# Tuning a nanobody against a Verrucomicrobiota phosphoesterase

The target was a phosphoesterase from Verrucomicrobiota.

Target sequence: MKIGLISDTHGFLDPRVAEIFAGVDHILHAGDVGPHSLLLELEAIAPVTAVLGNTDMGIELKLTEVVELDGKKFLIHHIVDPYALSDELKKQVRFAKPDVIIYGHTHKKFYGRSNGVVYLNPGYSGRPKHAQERTVAILDTATPELTVEFFNL

Starting nanobody, numbered sequentially rather than by an antibody scheme: QVQLQESGGGLVQAGGSLRLSCTYSGQISGIWRLGWFRQAPGKERETVATITRAAGRTQYADAVKGRFTISRDNAKDTVYLEMNSLKPEDTAVYYCASISGRGSGKEYTNWGQGTQVTVSS

In silico complex, binder last:
Amino acid sequence: MKIGLISDTHGFLDPRVAEIFAGVDHILHAGDVGPHSLLLELEAIAPVTAVLGNTDMGIELKLTEVVELDGKKFLIHHIVDPYALSDELKKQVRFAKPDVIIYGHTHKKFYGRSNGVVYLNPGYSGRPKHAQERTVAILDTATPELTVEFFNL
Amino acid sequence: QVQLQESGGGLVQAGGSLRLSCTYSGQISGIWRLGWFRQAPGKERETVATITRAAGRTQYADAVKGRFTISRDNAKDTVYLEMNSLKPEDTAVYYCASISGRGSGKEYTNWGQGTQVTVSS
Repeated sequence: MKIGLISDTHGFLDPRVAEIFAGVDHILHAGDVGPHSLLLELEAIAPVTAVLGNTDMGIELKLTEVVELDGKKFLIHHIVDPYALSDELKKQVRFAKPDVIIYGHTHKKFYGRSNGVVYLNPGYSGRPKHAQERTVAILDTATPELTVEFFNL
Repeated sequence: QVQLQESGGGLVQAGGSLRLSCTYSGQISGIWRLGWFRQAPGKERETVATITRAAGRTQYADAVKGRFTISRDNAKDTVYLEMNSLKPEDTAVYYCASISGRGSGKEYTNWGQGTQVTVSS
């Protein structure tokens, strides 16, 4: 199963995203979406699960989603520090026991393991701006060791 | 597992209105599409309307376009069907259903028990 990972669009969906995500089975958006119409554009590519980011207003999303895809459990939450989870997030992780945590907010791509959990930030994907790296990711669940590829926008 | 419970069915005169509700619970985070379906006696079950959970994208059967409205309230984990200008041919058991993960076969895997709608002439 191929999963498209995107975050921090801030109201701009780069036209290359549709090409990069062509053929993915599901899209996870880690928050700071922008207008509701951006979710409609992503749904034209694949099924979407999205969470509310700190800049989102007037869209009907939950702060946290826990989804099982191809036998792997994903927790999606916008603000995460892999080395210092908030008390609220610790409780959610304890109950859900996710294999992967997908997050955003920092505008920096990240892939790493901490305490048996994979942490993945697809990076910033909004409008081009000075000195800001722009990325999305595809996660492949076909192997027991998850394969992640980042794509520059 | 996802549990779905319909309510709001009943008897109504032709031209009348009803609002169906479906609450869903359990492992709901994986749901990406919900739908209303109906089955009249001796007929196959048919799609009435569908809605995506994230963006709220809707689809309707031709027979109900302009008369029925599907909506969802993600805060209440509820999907609605507002039925206006009801006709005797709308008489059926109405089912709520959901898809989780990849909808590769467009296969609804979780179903409610159904609610009866009867439209008298």

All structures and outcomes here were computed, so they are plausible predictions that have not been checked by measurement.

## 1. R57W

Binder R57, in CDR2, formed a salt bridge with target E43 and lay against target L40, hydrogen-bonding to its backbone. Owing to R57W, the modelled complex weakened.

Tryptophan kept only the packing on L40, and binder N74 lost a backbone hydrogen bond to target K62. A neutral ring probably could not make up for arginine's polar contacts. The starting design stayed.

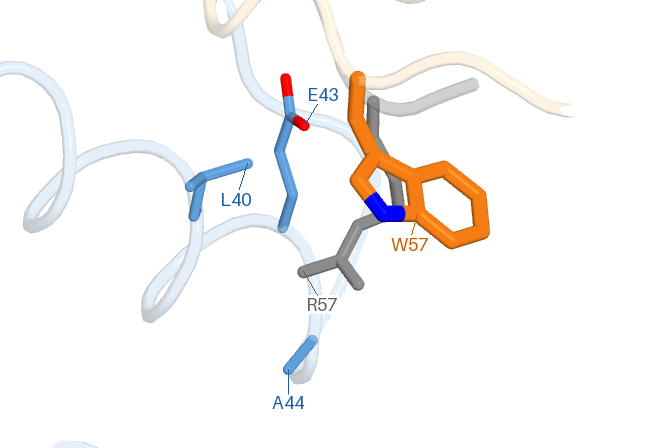
R57W near target L40, E43 and A44, with the old side chain gray, the new one orange and target residues blue. Each close-up shows one of several predicted models, with close polar atoms joined by dashes; the description keeps to bonds found in a majority of the models.

## 2. S29L and T52N

Binder S29, in CDR1, touched target V66 and hydrogen-bonded to its backbone, while T52, in CDR2, touched and hydrogen-bonded to target E43. With S29L and T52N, interaction with the target was predicted to be strongly disfavoured.

The mutant had no reliable binding pose and was dropped. Leucine lacks serine's hydroxyl and asparagine places its polar groups differently from threonine, so either swap could have been responsible.

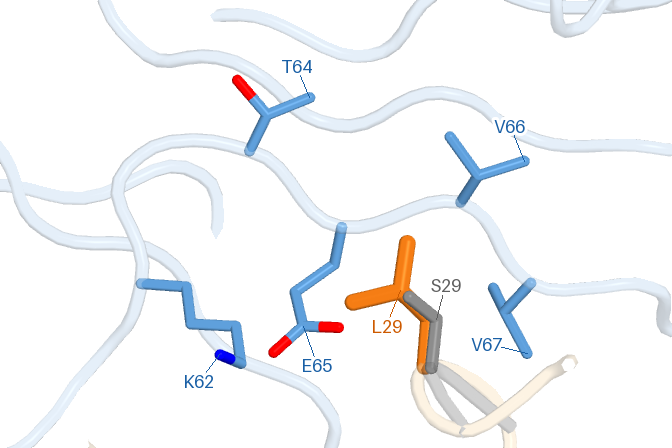
S29L laid onto the earlier design's pose, near target K62, E65, V66 and V67.

## 3. G30M

Binder G30, in CDR1, only grazed target V66 and V67. When G30M was engineered in, the target was predicted to find the nanobody a looser partner.

The pose was too uncertain to assign contacts, though methionine may have been too long for the available space. Glycine stayed.

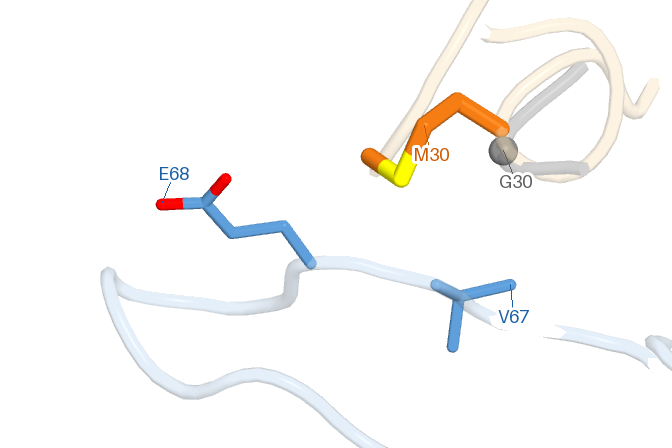
G30M beside target V67 and E68.

## 4. G30R and G101E

This mutant replaced two binder glycines: G30, at the edge of target V66 and V67, and G101 in CDR3, which brushed target H26 and L69. The verdict on G30R with G101E: predicted affinity greatly diminished versus the starting design.

No dependable pose emerged, and neither swap was kept. Long, charged side chains might have crowded the interface or restricted the loops, but their effects could not be separated.

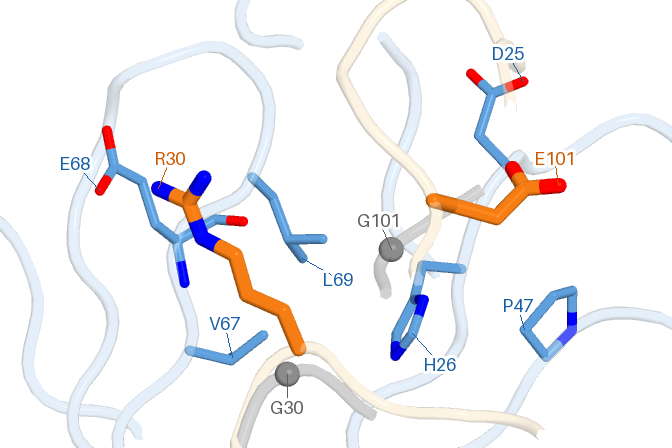
G30R and G101E laid onto the earlier design's pose, among target D25, H26, P47, V67, E68 and L69.

## 5. G30A

Here binder G30, with its faint contact to target V66 and V67, received a methyl group. The G30A mutant was expected to bind more strongly than the starting design.

A30 itself only skimmed target H26, T49 and V67, but neighbouring binder S29 gained a backbone hydrogen bond to target T49 and packing against E65 and V67. In exchange, binder R57 lost its salt bridge to target E43 and its hydrogen bond to L40, and binder N74 lost a backbone hydrogen bond to target E60. Alanine may have settled CDR1 into a better position while being small enough to fit where methionine did not. This became the best design so far.

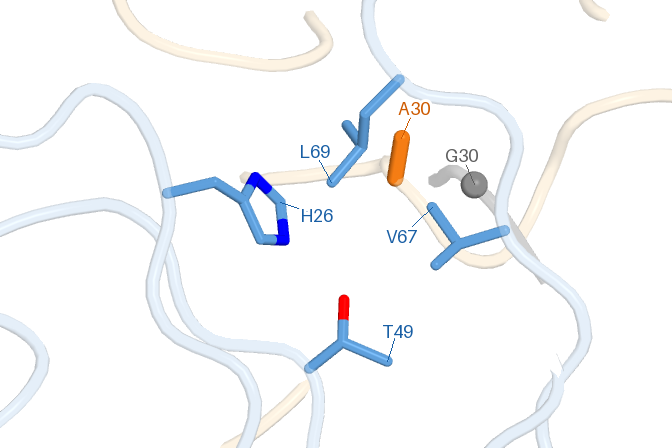
G30A with target H26, T49, V67 and L69.

## 6. A30G and E107R

Binder A30, lightly touching target H26, T49 and V67, went back to glycine, while E107, a CDR3 residue with no lasting target contact, became arginine. Owing to these swaps, the predicted complex was weaker than with the best design so far.

R107 found no steady partner either, G30 just reached target V67, and binder S29 lost its bond to target T49 and its packing on E65. That fitted the idea that alanine positioned the loop, although the charge reversal could also have mattered. A30 and E107 stayed.

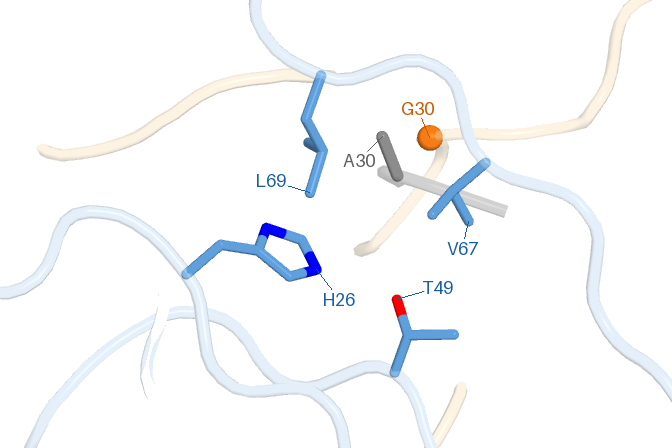
A30G with target H26, T49, V67 and L69.

## 7. S29F

Binder S29 now hydrogen-bonded to target E65 and the V66 backbone, bonded to T49 through its own backbone, and rested against E65 and V67. Under S29F, the computed interaction was heavily disfavoured.

The mutant could not be placed with confidence and was discarded. Position 29 lay close against the target's strands, where a phenyl ring probably had no room.

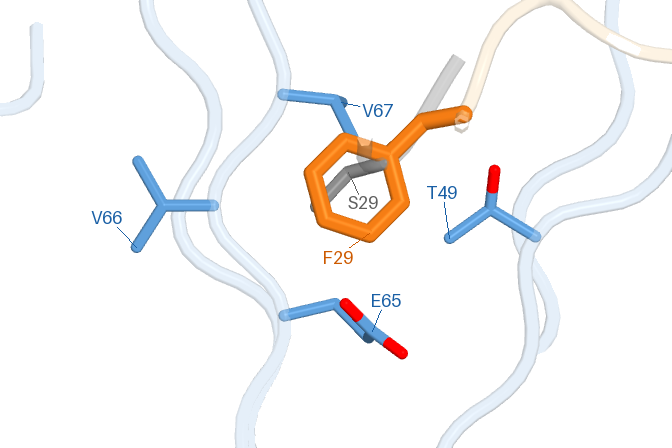
S29F with target T49, E65, V66 and V67.

## 8. A55L and G101T

Binder A55, in CDR2, nestled against target L39, L40 and E43, with backbone hydrogen bonds to H36 and E43. Binder G101 had only marginal contact with target H26 and P47. With A55L and G101T built in, the nanobody was predicted to be a far looser partner.

There was no trustworthy pose. Leucine may have overfilled the space against the target helix, or threonine may have distorted CDR3. Both were dropped.

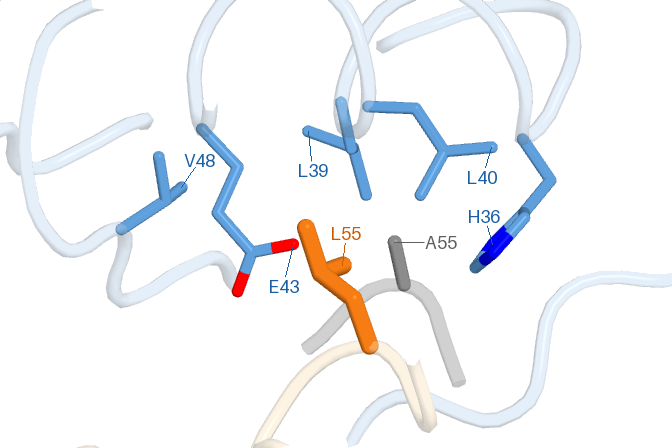
A55L with target H36, L39, L40, E43 and V48.

## 9. S29K

This swap put a positive charge at binder S29, which contacted target T49, V66, V67 and the acidic E65. The result for S29K: computed affinity far below that of the best design so far.

A salt bridge to E65 was conceivable, but no convincing pose appeared. Since lysine and phenylalanine fared alike despite their different chemistry, size was the likelier problem. Serine stayed.

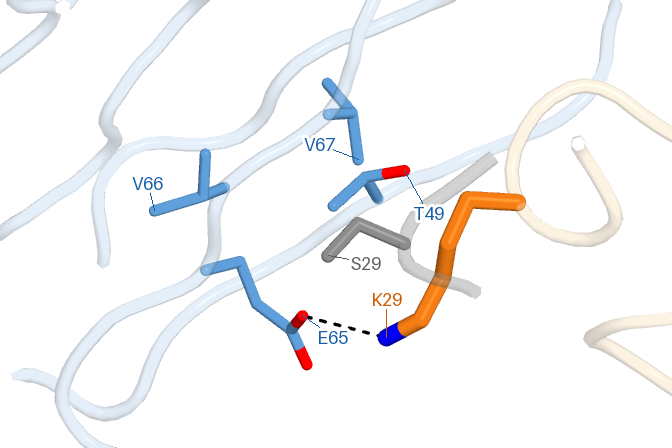
S29K with target T49, E65, V66 and V67.

## 10. T52R

Binder T52 sat against target E43 and hydrogen-bonded to it. The T52R mutant was expected to bind much more weakly than the best design so far.

Its pose was unresolved, and it was set aside. Threonine already reached E43, so arginine was probably too long for the gap, however complementary its charge.

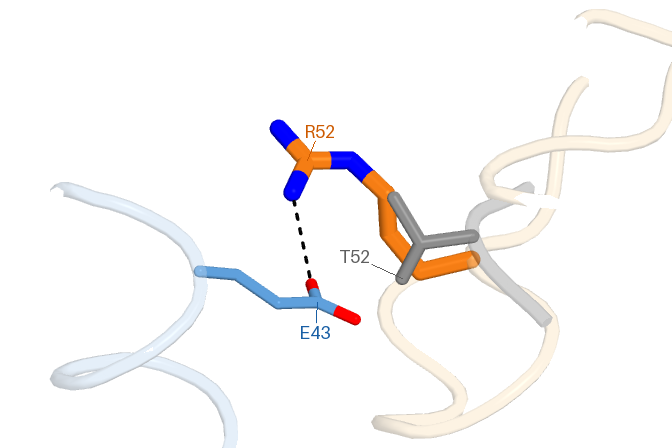
T52R beside target E43.

## 11. S29G and W32F

Both swaps fell in CDR1, where binder S29 contacted target T49, E65, V66 and V67, and binder W32 leaned on target P47. Owing to S29G and W32F together, the modelled complex strengthened.

G29 gave up serine's other contacts but kept the backbone hydrogen bond to T49, suggesting that the side chain was dispensable. F32 still covered P47 and also met target E43, so the smaller ring may have seated better. Neither swap was tested alone, so the credit belonged to the pair. Both were carried forward with G30A.

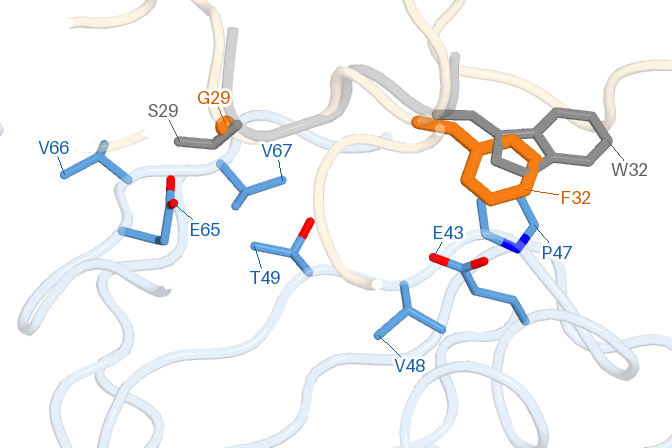
S29G and W32F with target E43, P47, V48, T49, E65, V66 and V67.

## 12. F32Y

Binder F32 rested on target E43 and P47. When F32Y was introduced, the target was predicted to hold the nanobody more loosely than the best design so far.

Tyrosine retained P47 but lost the contact with E43. Tryptophan had also lacked that contact, so a compact, wholly nonpolar ring seemed to suit this spot. F32 stayed.

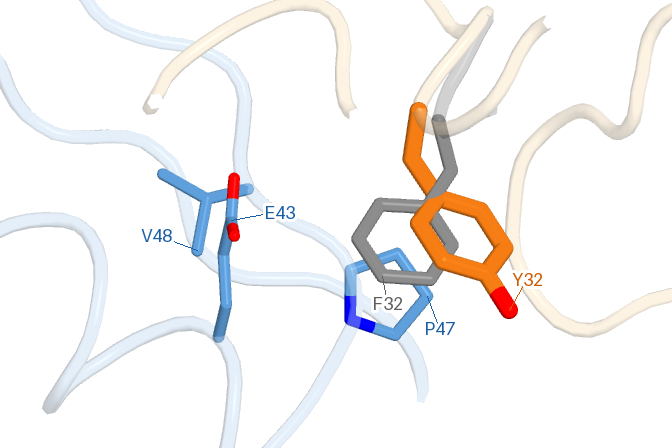
F32Y with target E43, P47 and V48.

## 13. Q27N

Binder Q27, in CDR1, hydrogen-bonded to target E68. The verdict on Q27N: predicted affinity improved over the best design so far.

N27 bonded to the backbone of E68 and packed against that residue, while binder N74 regained its backbone hydrogen bond to target E60. Asparagine carries the same amide on a shorter, less flexible arm, which probably suited a close approach to the strand. Q27N was kept.

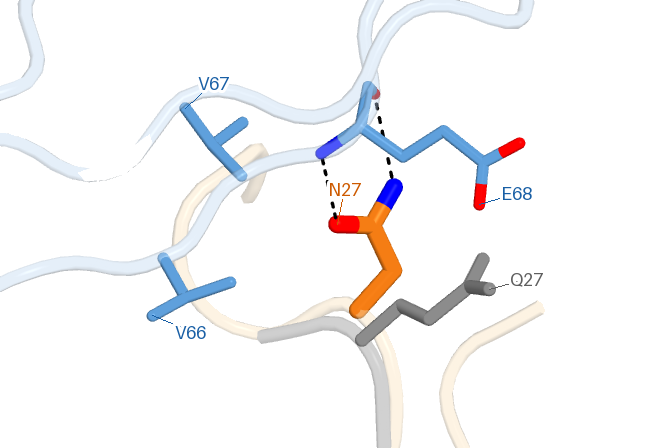
Q27N with target V66, V67 and E68.

## 14. A54I

Binder A54, in CDR2, touched target V48. The A54I mutant was predicted to bind about on par with the best design so far.

Isoleucine reached target L39, T49 and L61 as well as V48. There appeared to be room for a larger hydrophobic group, but the contacts did not explain why filling it brought no gain. Alanine stayed.

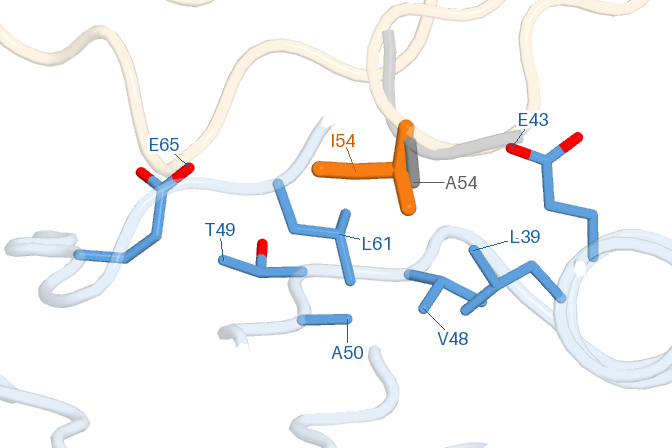
A54I with target residues including L39, V48, T49 and L61.

## 15. N27E and R102L

Binder N27 lay against target E68 and bonded to its backbone. Binder R102, in CDR3, hydrogen-bonded to the backbones of target V24 and I45 and stretched across A46 and P47. Owing to N27E and R102L, the computed complex weakened sharply.

E27 put a negative charge next to E68, L102 was left with only a glancing contact to target D70, and binder F32 lost touch with target E43. Charge repulsion and the loss of arginine's hydrogen bonds were both plausible causes, in unknown proportions. Neither swap was kept.

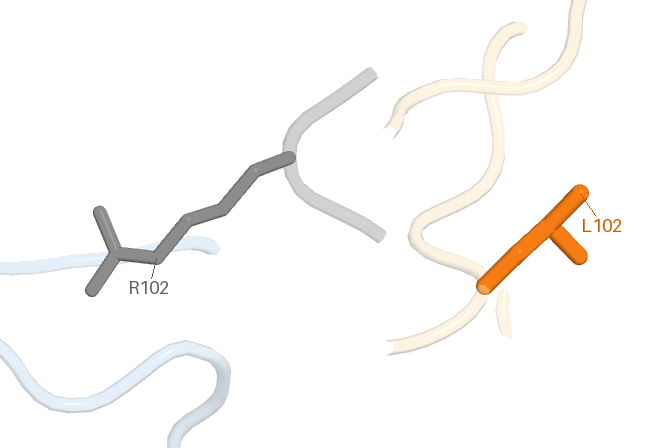
R102L, with the old binder laid onto the new pose and no target residues drawn.

## 16. A30P

Binder A30 made light contact with target H26, V67, E68 and L69. Under A30P, binding was predicted to be strongly disfavoured relative to the best design so far.

No pose could be trusted. Proline restricts the backbone and removes its amide hydrogen, which may have upset CDR1 right beside the bond from binder G29 to target T49. A30 stayed.

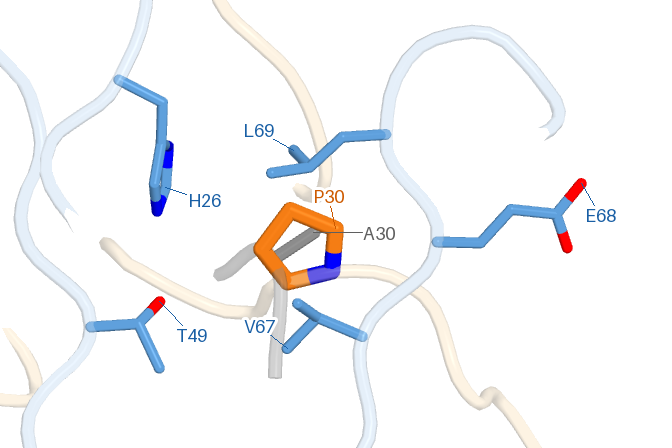
A30P with target H26, T49, V67, E68 and L69.

## 17. R57Y

Binder R57 by now only leaned on target L40. With R57Y engineered in, the target was predicted to find the nanobody an essentially unchanged partner.

Tyrosine made the same contact with L40. When R57W was tried, arginine still had polar contacts to lose, which may explain the different outcomes, although the rings also differed. R57 stayed.

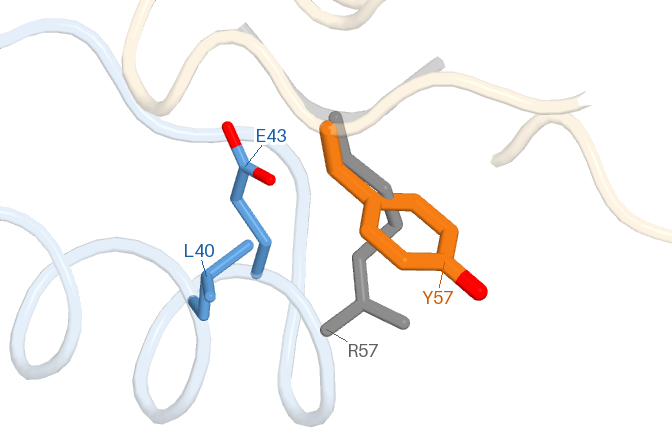
R57Y with target L40 and E43.

## The final design and what the target wants

The best design overall carried Q27N, S29G, G30A and W32F, all in CDR1. It had a confidently modelled interface and was predicted to bind far better than the starting nanobody.

Final sequence: QVQLQESGGGLVQAGGSLRLSCTYSGNIGAIFRLGWFRQAPGKERETVATITRAAGRTQYADAVKGRFTISRDNAKDTVYLEMNSLKPEDTAVYYCASISGRGSGKEYTNWGQGTQVTVSS

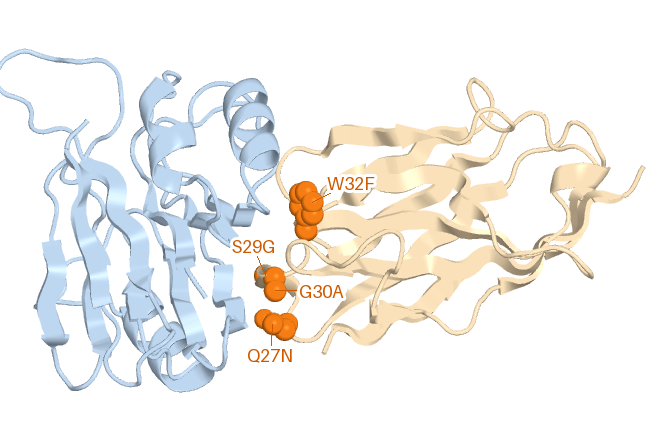
The final complex, with the target pale blue, the binder pale orange and side chains that differ from the start as orange spheres.

The predictions favoured a compact CDR1 lying close to the target's strands. That meant a short amide at binder position 27 for the backbone of target E68, glycine or serine at 29 with a backbone bond to target T49, and alanine at 30. At binder position 32 they favoured phenylalanine against target E43 and P47.

In CDR2, the favoured design kept a short hydroxyl side chain, T52, on target E43 and the small A55 against the helix at L39 and L40. Binder positions 54 and 57 tolerated isoleucine and tyrosine, respectively, without predicted gain. In CDR3, R102 supplied hydrogen bonds to the target backbone. Binder R53, R72 and D77 formed salt bridges with target E65, E60 and K62, respectively, and binder N74 bonded to E60, though none of these was varied.

The predictions argued against bulk at binder position 29, long side chains or proline at 30, tyrosine at 32 and arginine at 52. An acid at 27 and leucine at 55 or 102 also looked unfavourable, but appeared only in paired swaps. Where the binder already sat close to an acidic target residue, a small side chain that fitted was favoured over a long one with the opposite charge.